User: An exposed phenylalanine sits on a helix of DivK, a bacterial response regulator, beside an aspartate and a lysine-bearing loop. How does a nanobody fit this site?

Target: MKGNVTKQKPCVLIVEDDKENQKYLGLILKKNYDVEFCDSSTSFFDLLAQKQYSAIIMDITLKGEKNGLELTRELKNSKVYKNIPVVALSAHVFSQDRTKALDAGVKVYLTKPVDNKTLINTLHNLVKPGVIKK

Starting nanobody: QVQLQESGGGLVQAGGSLRLSCAASGTIVSDNIMGWYRQAPGKEREFVAAILSSGYTIYADSVKGRFTISRDNAKNTVYLQMNSLKPEDTAVYYCAVNRGYGVKSGNAEYWGQGTQVTVSS

A model of the two together, with the target as the first chain:
Amino acid sequence: MKGNVTKQKPCVLIVEDDKENQKYLGLILKKNYDVEFCDSSTSFFDLLAQKQYSAIIMDITLKGEKNGLELTRELKNSKVYKNIPVVALSAHVFSQDRTKALDAGVKVYLTKPVDNKTLINTLHNLVKPGVIKK
Amino acid sequence: QVQLQESGGGLVQAGGSLRLSCAASGTIVSDNIMGWYRQAPGKEREFVAAILSSGYTIYADSVKGRFTISRDNAKNTVYLQMNSLKPEDTAVYYCAVNRGYGVKSGNAEYWGQGTQVTVSS
């Protein structure tokens, strides 16, 4: 049996360095998801190694040594983590930014500001309740 | 069948260095999260270091700056270079193939037999 009847919420990792955006996204999602935050590229893989995440919301414009696309490429090069779906959030509206994100392995690209219903529906389509892969 | 064989342990004076090796068979080290753990007498097994398939490395705070995990994919072997050793590093050191989560808590699928490291003052 893949996945068990566990009543715990799926966990979503939100990679976002803006505290107000973290607060906003947490408020939207906490009803249906356990939400954890990552505010820097330096802690991203450390967090992945500790907890099983059902999806990642990735702010592409993350400041630091590596941006969100670089983190996504590294994630997708990992046989252990490559199947975790990544939803990109970006203030960039140009088609070339969207293409770069999809080429990096992003599953869904959403522009900021993101509508609450759109984000929730996106995650619902990517995260299947009660399924834990071995 | 996955097998992990540690080697390189021994007795060393405080401040000295050792390099541990973990030769793997039945799995490819670069496809996995590989970890080092240690257990001192009377204590719980604790995390030391891990290397993810991407090459990203994770260390316990107590060993950061002194220990380095690495791998040689051609030899299918993981290493733990231990420098500036302290008596509190004395333990049996285990190599492991981790699951994708709970790495610091020791959520491992396969374990080696262990190699003893003893650091004298």
């Amino acid at each position: 049996m893949k996945g068990n009847v566990t009543k715990q919420k799926p966990c979503v990792l939100i990679v976002e360095d803006d505290k107000e955006n973290q607060k906003y996204l947490g408020l939207i999602l906490k009803k249906n998801y356990d939400v954890e935050f990552c505010d820097s590229s330096t802690s991203f893989f450390d967090l992945l190694a500790q907890k099983q995440y059902s999806a990642i919301i990735m702010d592409i414009t993350l400041k630091g040594e590596k941006n969100g696309l670089e983190l996504t490429r590294e994630l997708k090069n990992s046989k252990v983590y490559k199947n975790i779906p990544v939803v990109a959030l970006s203030a960039h509206v140009f088609s070339q930014d969207r293409t770069k994100a999809l080429d990096a392995g992003v599953k869904v690209y959403l522009t900021k500001p993101v509508d609450n219903k759109t984000l929730i529906n996106t995650l619902h389509n990517l995260v299947k309740p009660g399924v834990i892969k071995k | 069948q996955v097998q992990l064989q540690e080697s390189g342990g021994g007795l060393v004076q405080a401040g000295g260095s050792l390099r541990l090796s973990c030769a793997a068979s039945g799995t490819i080290v670069s496809d996995n999260i590989m970890g080092w753990y240690r257990q001192a007498p009377g204590k719980e097994r604790e995390f030391v270091a891990a290397i993810l398939s991407s090459g990203y490395t994770i260390y316990a705070d107590s060993v950061k700056g002194r220990f380095t995990i690495s791998r040689d994919n051609a030899k299918n072997t993981v290493y733990l270079q231990m420098n500036s050793l302290k008596p509190e590093d004395t333990a049996v050191y285990y190599c492991a193939v981790n699951r994708g989560y709970g790495v610091k808590s020791g959520n491992a699928e396969y374990w080696g037999q262990g190699t003893q490291v003893t650091v004298s003052s």

Reply: Its CDR2 covers that residue, target Phe45, while CDR1 meets target Lys79 to Tyr81 and CDR3 follows target Ala49 to Gln52. Numbering is sequential along each chain, not an antibody scheme. All structures and binding changes here are computed predictions, not observations.

User: What about Tyr56 to Ser, Tyr101 to Thr and Gly102 to Trp?

Reply: Tyr56 touches target Phe45 and the Thr42 backbone, Tyr101 rests on target Lys51 and Gln52, and Gly102 pairs backbones with target Ala49 and Gln50. This design ranks far lower than the start. No reliable pose emerges, so the cause is unclear.

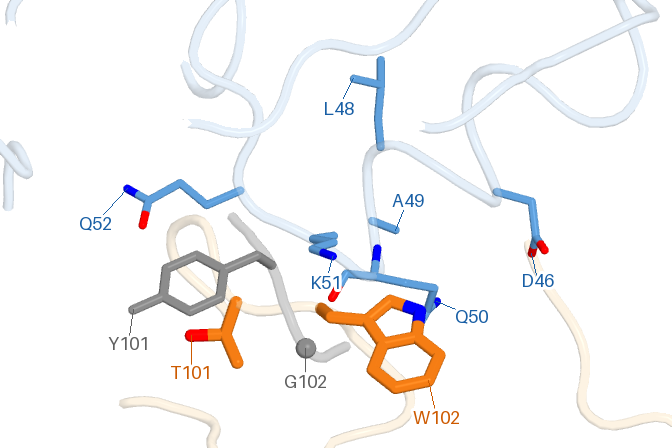
Gly102 to Trp and Tyr101 to Thr, overlaid on the earlier pose near target Ala49 to Gln52, with old side chains gray, new ones orange and target residues blue. In every panel, a dashed line is a polar contact in that particular model; the discussion ignores those that don't recur across predictions.

User: And Ser53 to Asp, in CDR2?

Reply: Ser53 hydrogen-bonds to target Ser78. The substitution is predicted to stabilize the complex greatly, giving a new working design. Asp53 keeps that bond, nestles against target Ser78 and Val80, and bonds to the Lys79 and Val80 backbone, whose amides probably suit a carboxylate. Binder Tyr56 also gains a bond to target Asp46.

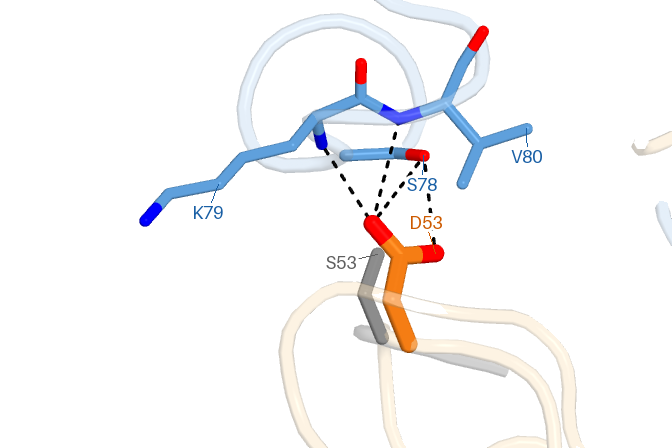
Ser53 to Asp beside target Ser78, Lys79 and Val80.

User: Ser54 to Asn with Tyr56 to Ile?

Reply: Ser54 has no lasting contact; Tyr56 touches target Thr42, Phe45 and Asp46. The pair scores above the working design and is carried forward. Asn54 bonds to the target's Glu74 backbone and touches Asn77 and Ser78, Ile56 keeps only Phe45, and binder Lys104 gains a salt bridge to target Asp46. Either substitution could be responsible.

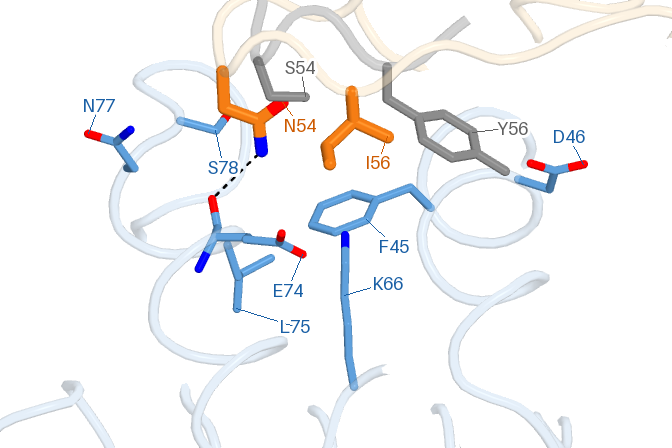
Tyr56 to Ile and Ser54 to Asn near target Phe45, Glu74 and Ser78.

User: Ile33 to Val, in CDR1?

Reply: Ile33 lies against target Val80 and Tyr81. The ranking is essentially unchanged, and Ile33 stays. Valine reaches both residues too, so the extra carbon seems dispensable.

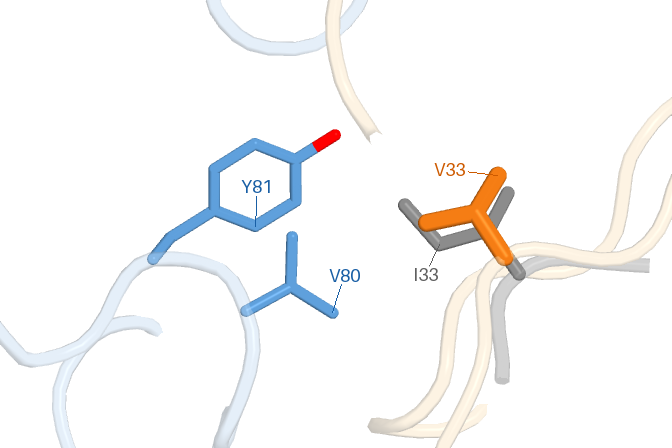
Ile33 to Val beside target Val80 and Tyr81.

User: Leu52 to Lys, Asp53 to Glu and Ile56 to Leu?

Reply: Leu52 and Ile56 cover target Phe45, and Asp53 grips the Ser78 loop. This design scores far below the working design. Its placement is uncertain, though a charge beside Phe45 or an overlong acid could be at fault.

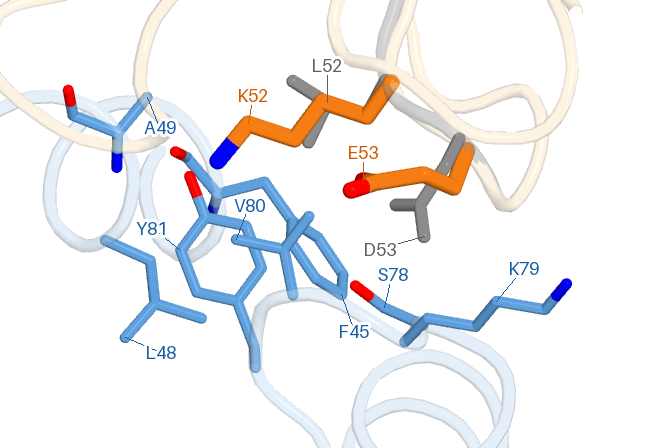
Asp53 to Glu and Leu52 to Lys, overlaid on the earlier pose near target Phe45 and Ser78.

User: Asn54 to Ser, Tyr101 to Lys and Ser105 to Pro?

Reply: Asn54 bonds to target Glu74, Tyr101 leans on target Lys51 and Gln52, and Ser105 grazes target Gln50. Together they are predicted to destabilize the complex strongly. Ser54 and Pro105 make no stable contact, Lys101 only brushes the target, and binder Gly100 and Gly102 lose their backbone bonds, suggesting a displaced CDR3.

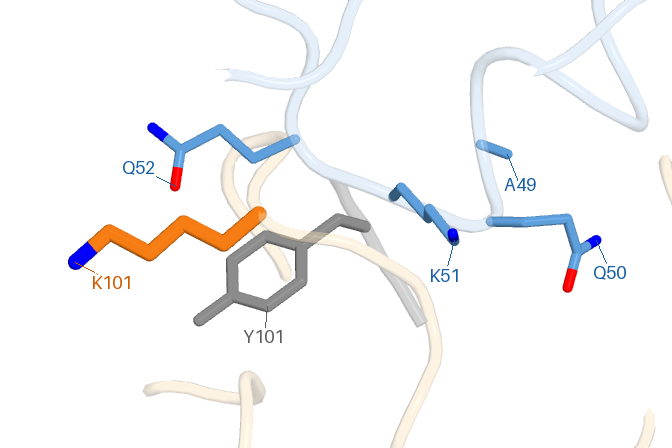
Tyr101 to Lys near target Lys51 and Gln52.

User: Asp53 to Ser, Asn54 to Phe and Tyr101 to Phe?

Reply: The old residues meet the target's Ser78 loop, Glu74 backbone and Lys51, respectively. The design ranks much lower. It has no trustworthy pose, though the lost CDR2 hydrogen bonding is a plausible cause.

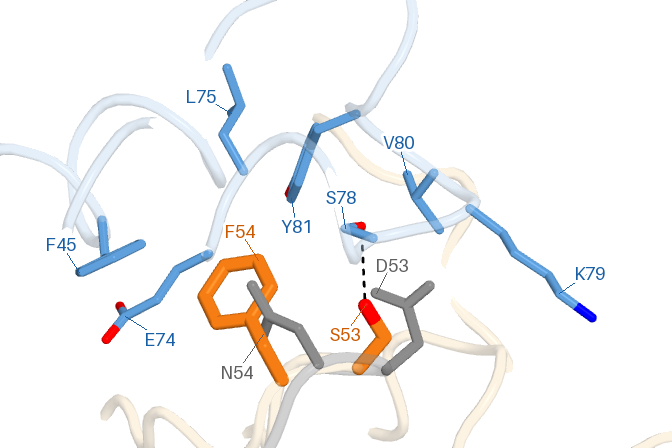
Asn54 to Phe and Asp53 to Ser near target Glu74 and Ser78.

User: Ile33 to Val, Tyr101 to Ile and Lys104 to Arg?

Reply: Ile33 touches target Val80 and Tyr81, Tyr101 touches target Lys51 and Gln52, and Lys104 engages target Asp46 and Gln50. This ranks higher and becomes the working design. Arg104 keeps lysine's contacts, Val33 retains only Val80, Ile101 skims target Leu48 to Gln52, and binder Asn54 leaves target Asn77. Valine alone was neutral, which points toward CDR3, but the contacts don't explain the gain.

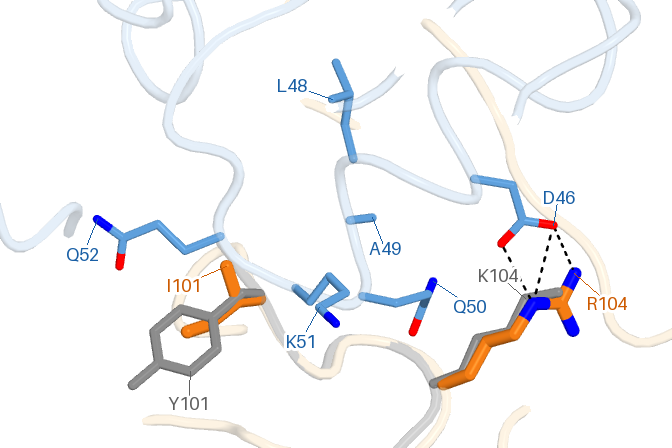
Tyr101 to Ile and Lys104 to Arg near target Asp46 and Gln50 to Gln52.

User: Ile58 to Glu?

Reply: Ile58, in CDR2, rests against target Asp46. The design falls far below the working design. Glu58 bonds to that residue's backbone but puts two negative charges together, which likely repel. Binder Val103 also loses its bond to target Gln50.

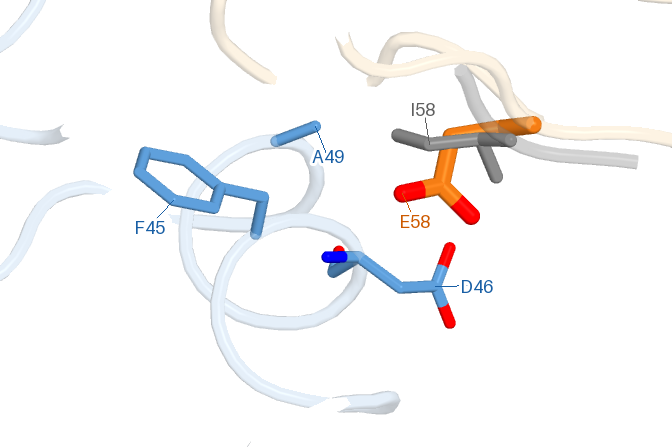
Ile58 to Glu beside target Asp46.

User: Arg99 to Tyr with Gly102 to Pro?

Reply: Arg99 grazes target Lys134, and Gly102 pairs with the target's Ala49 and Gln50 backbone. A large destabilization is predicted. Tyr99 finds no regular partner, Pro102 merely rests on target Gln50 to Gln52, and binder residues 100, 103 and 104 lose backbone bonds. Proline lacks an amide hydrogen, so it may break the pairing.

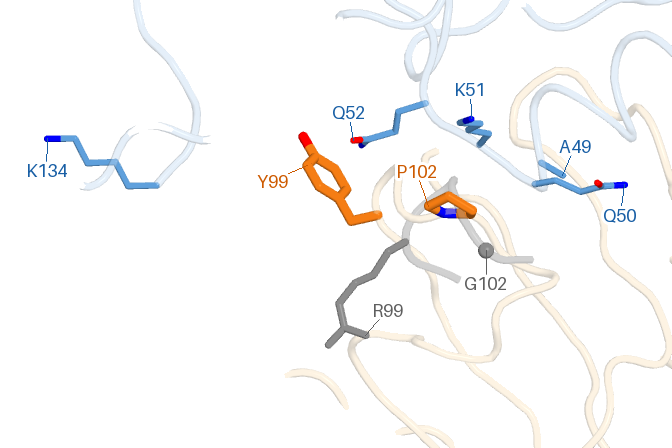
Gly102 to Pro and Arg99 to Tyr near target Ala49, Gln50 and Lys134.

User: Asp31 to Ile, Asp53 to Ser and Ile56 to Phe?

Reply: Asp31 forms a salt bridge with target Lys79, Asp53 holds the same loop, and Ile56 touches target Phe45. The result ranks far lower. No dependable pose is found, but removing both acids may release that loop.

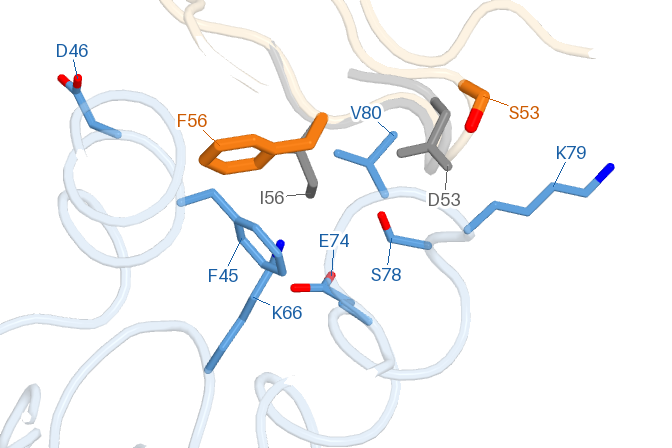
Asp53 to Ser and Ile56 to Phe, overlaid on the earlier pose near target Phe45 and Lys79.

User: Asp53 to Ser, Asn54 to Ser and Ile101 to Tyr?

Reply: Asp53 and Asn54 bond around target Ser78 and Glu74, while Ile101 skims target Leu48 to Gln52. Restoring these starting residues scores far below the working design. The pose is unresolved, so blame cannot be apportioned.

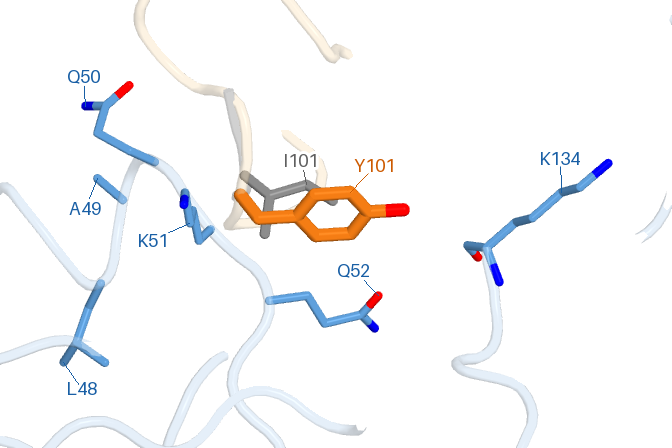
Ile101 to Tyr near target Leu48 to Gln52.

User: And Asp53 to Ser alone?

Reply: Asp53 contacts target Ser78, Lys79 and Val80. This ranks lower. Serine still bonds to Ser78 and the Lys79 backbone but loses Val80, so the carboxylate apparently fits the loop more fully.

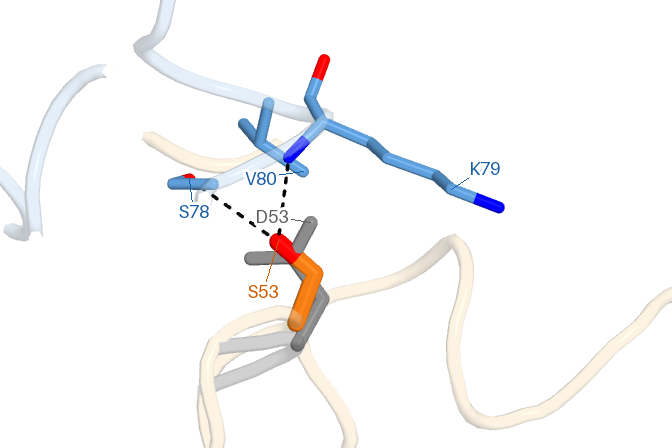
Asp53 to Ser beside target Ser78 to Val80.

User: Ile56 to Tyr with Arg104 to Gly?

Reply: Ile56 touches target Phe45; Arg104 engages target Asp46 and Gln50. The pair is predicted to destabilize the complex severely, with no credible pose. Earlier designs accommodate Tyr56, making the lost salt bridge the likelier cause.

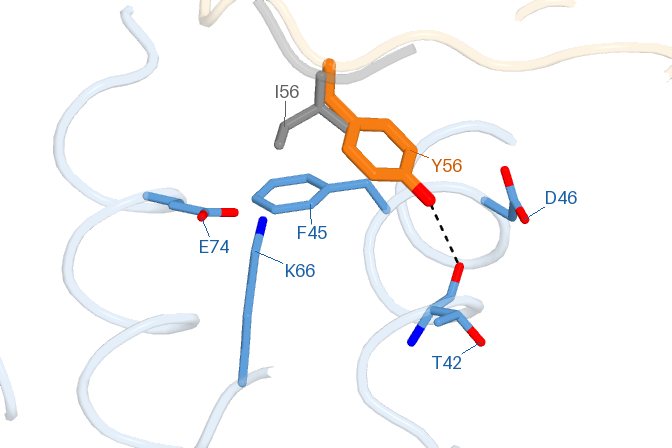
Ile56 to Tyr near target Thr42, Phe45 and Asp46.

User: Asn32 to Ser?

Reply: Asn32, in CDR1, has no persistent target contact. The design scores about level, and Asn32 stays. Serine makes none either, which probably explains the tie.

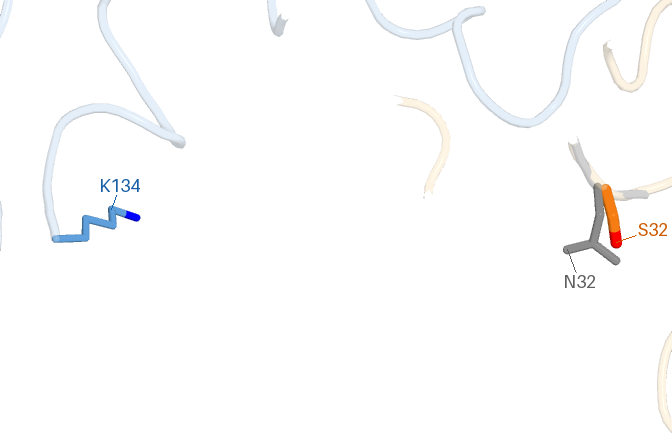
Asn32 to Ser, with target Lys134.

User: Gly100 to Val?

Reply: Gly100 bonds through its backbone to target Tyr81. Valine scores below it. The bond survives and Val100 touches target Val80 and Tyr81, but binder Val33 loses Val80, so the added bulk may crowd out existing packing.

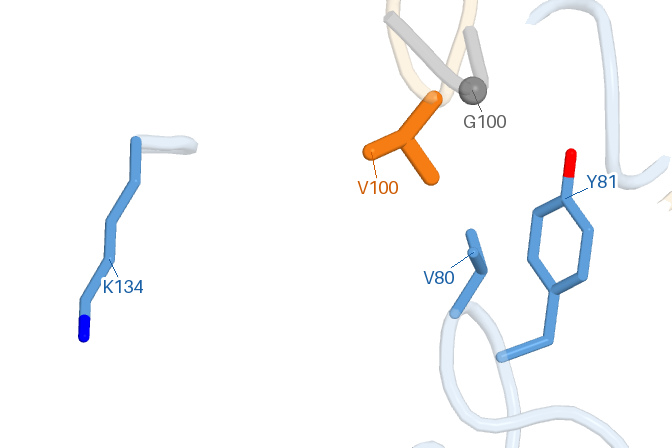
Gly100 to Val beside target Val80 and Tyr81.

User: Ile58 to Thr with Ile101 to Thr?

Reply: Ile58 leans on target Asp46, and Ile101 skims target Leu48 to Gln52. This ranks much lower. Thr58 bonds to Asp46 and Thr101 touches Lys51 and Gln52, but binder Val103 loses its bond to target Gln50. That also happens with Glu58, hinting that Ile58 helps seat CDR3.

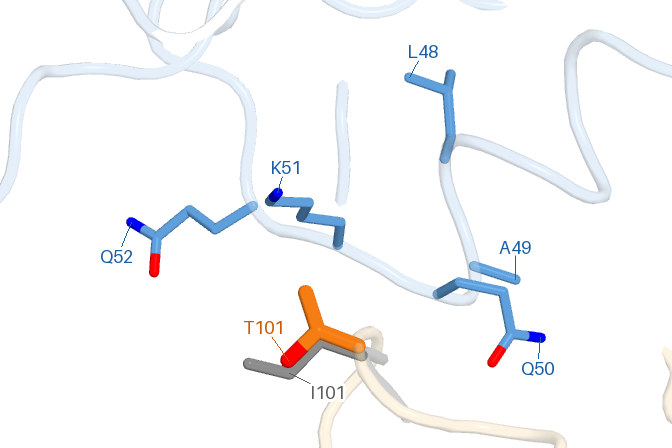
Ile101 to Thr near target Lys51 and Gln52.

User: Asn54 to Tyr?

Reply: Asn54 bonds to the target's Glu74 backbone and touches Ser78. The substitution is predicted to destabilize the complex greatly. Tyrosine lies against both residues without the hydrogen bond, suggesting that packing cannot replace it.

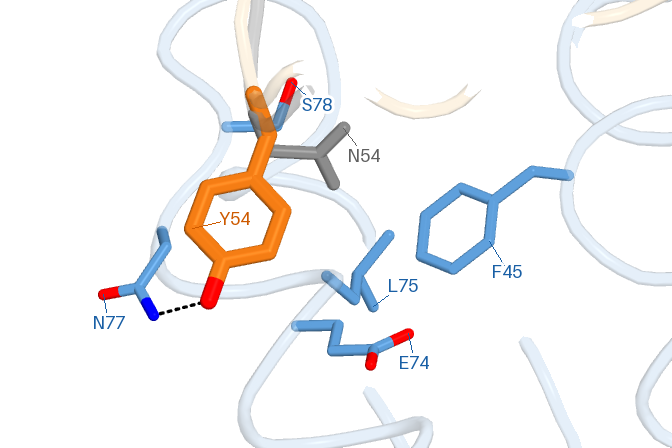
Asn54 to Tyr near target Glu74 and Ser78.

User: Which design is best overall, and what does this target want?

Reply: The working design, carrying Val33, Asp53, Asn54, Ile56, Ile101 and Arg104, ranks far higher than the start and has a confidently predicted interface.

Its sequence: QVQLQESGGGLVQAGGSLRLSCAASGTIVSDNVMGWYRQAPGKEREFVAAILDNGITIYADSVKGRFTISRDNAKNTVYLQMNSLKPEDTAVYYCAVNRGIGVRSGNAEYWGQGTQVTVSS

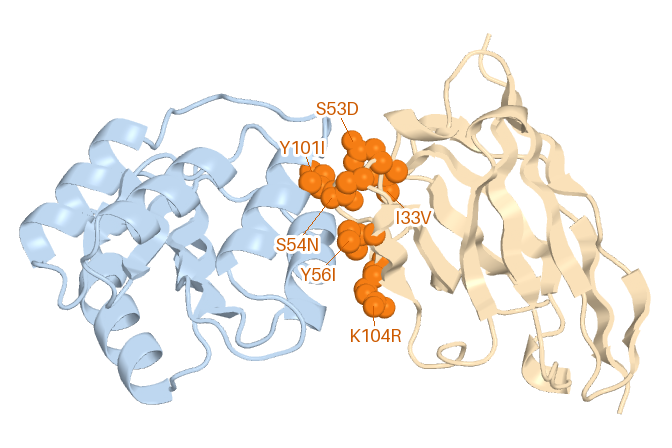
The whole final complex, target pale blue and binder pale orange, with side chains that differ from the start as orange spheres.

The predictions favor, most clearly, aspartate at binder position 53 for the target's Ser78 to Val80 loop, with asparagine at 54 reaching the Glu74 backbone. Aliphatic residues at 52 and 56 cover target Phe45, with another at 58 against Asp46 and either valine or isoleucine at 33 against Val80. Binder Asp31 and a basic residue at 104 pair with target Lys79 and Asp46, although neither is tested alone. Glycines at binder 100 and 102 suit CDR3's backbone bonds to target Tyr81, Ala49 and Gln50.

The predictions argue against an acid at 58, an aromatic ring at 54, serine at 53 and added bulk at 100. Proline or tryptophan at 102 also looks risky, though both appear only alongside other substitutions.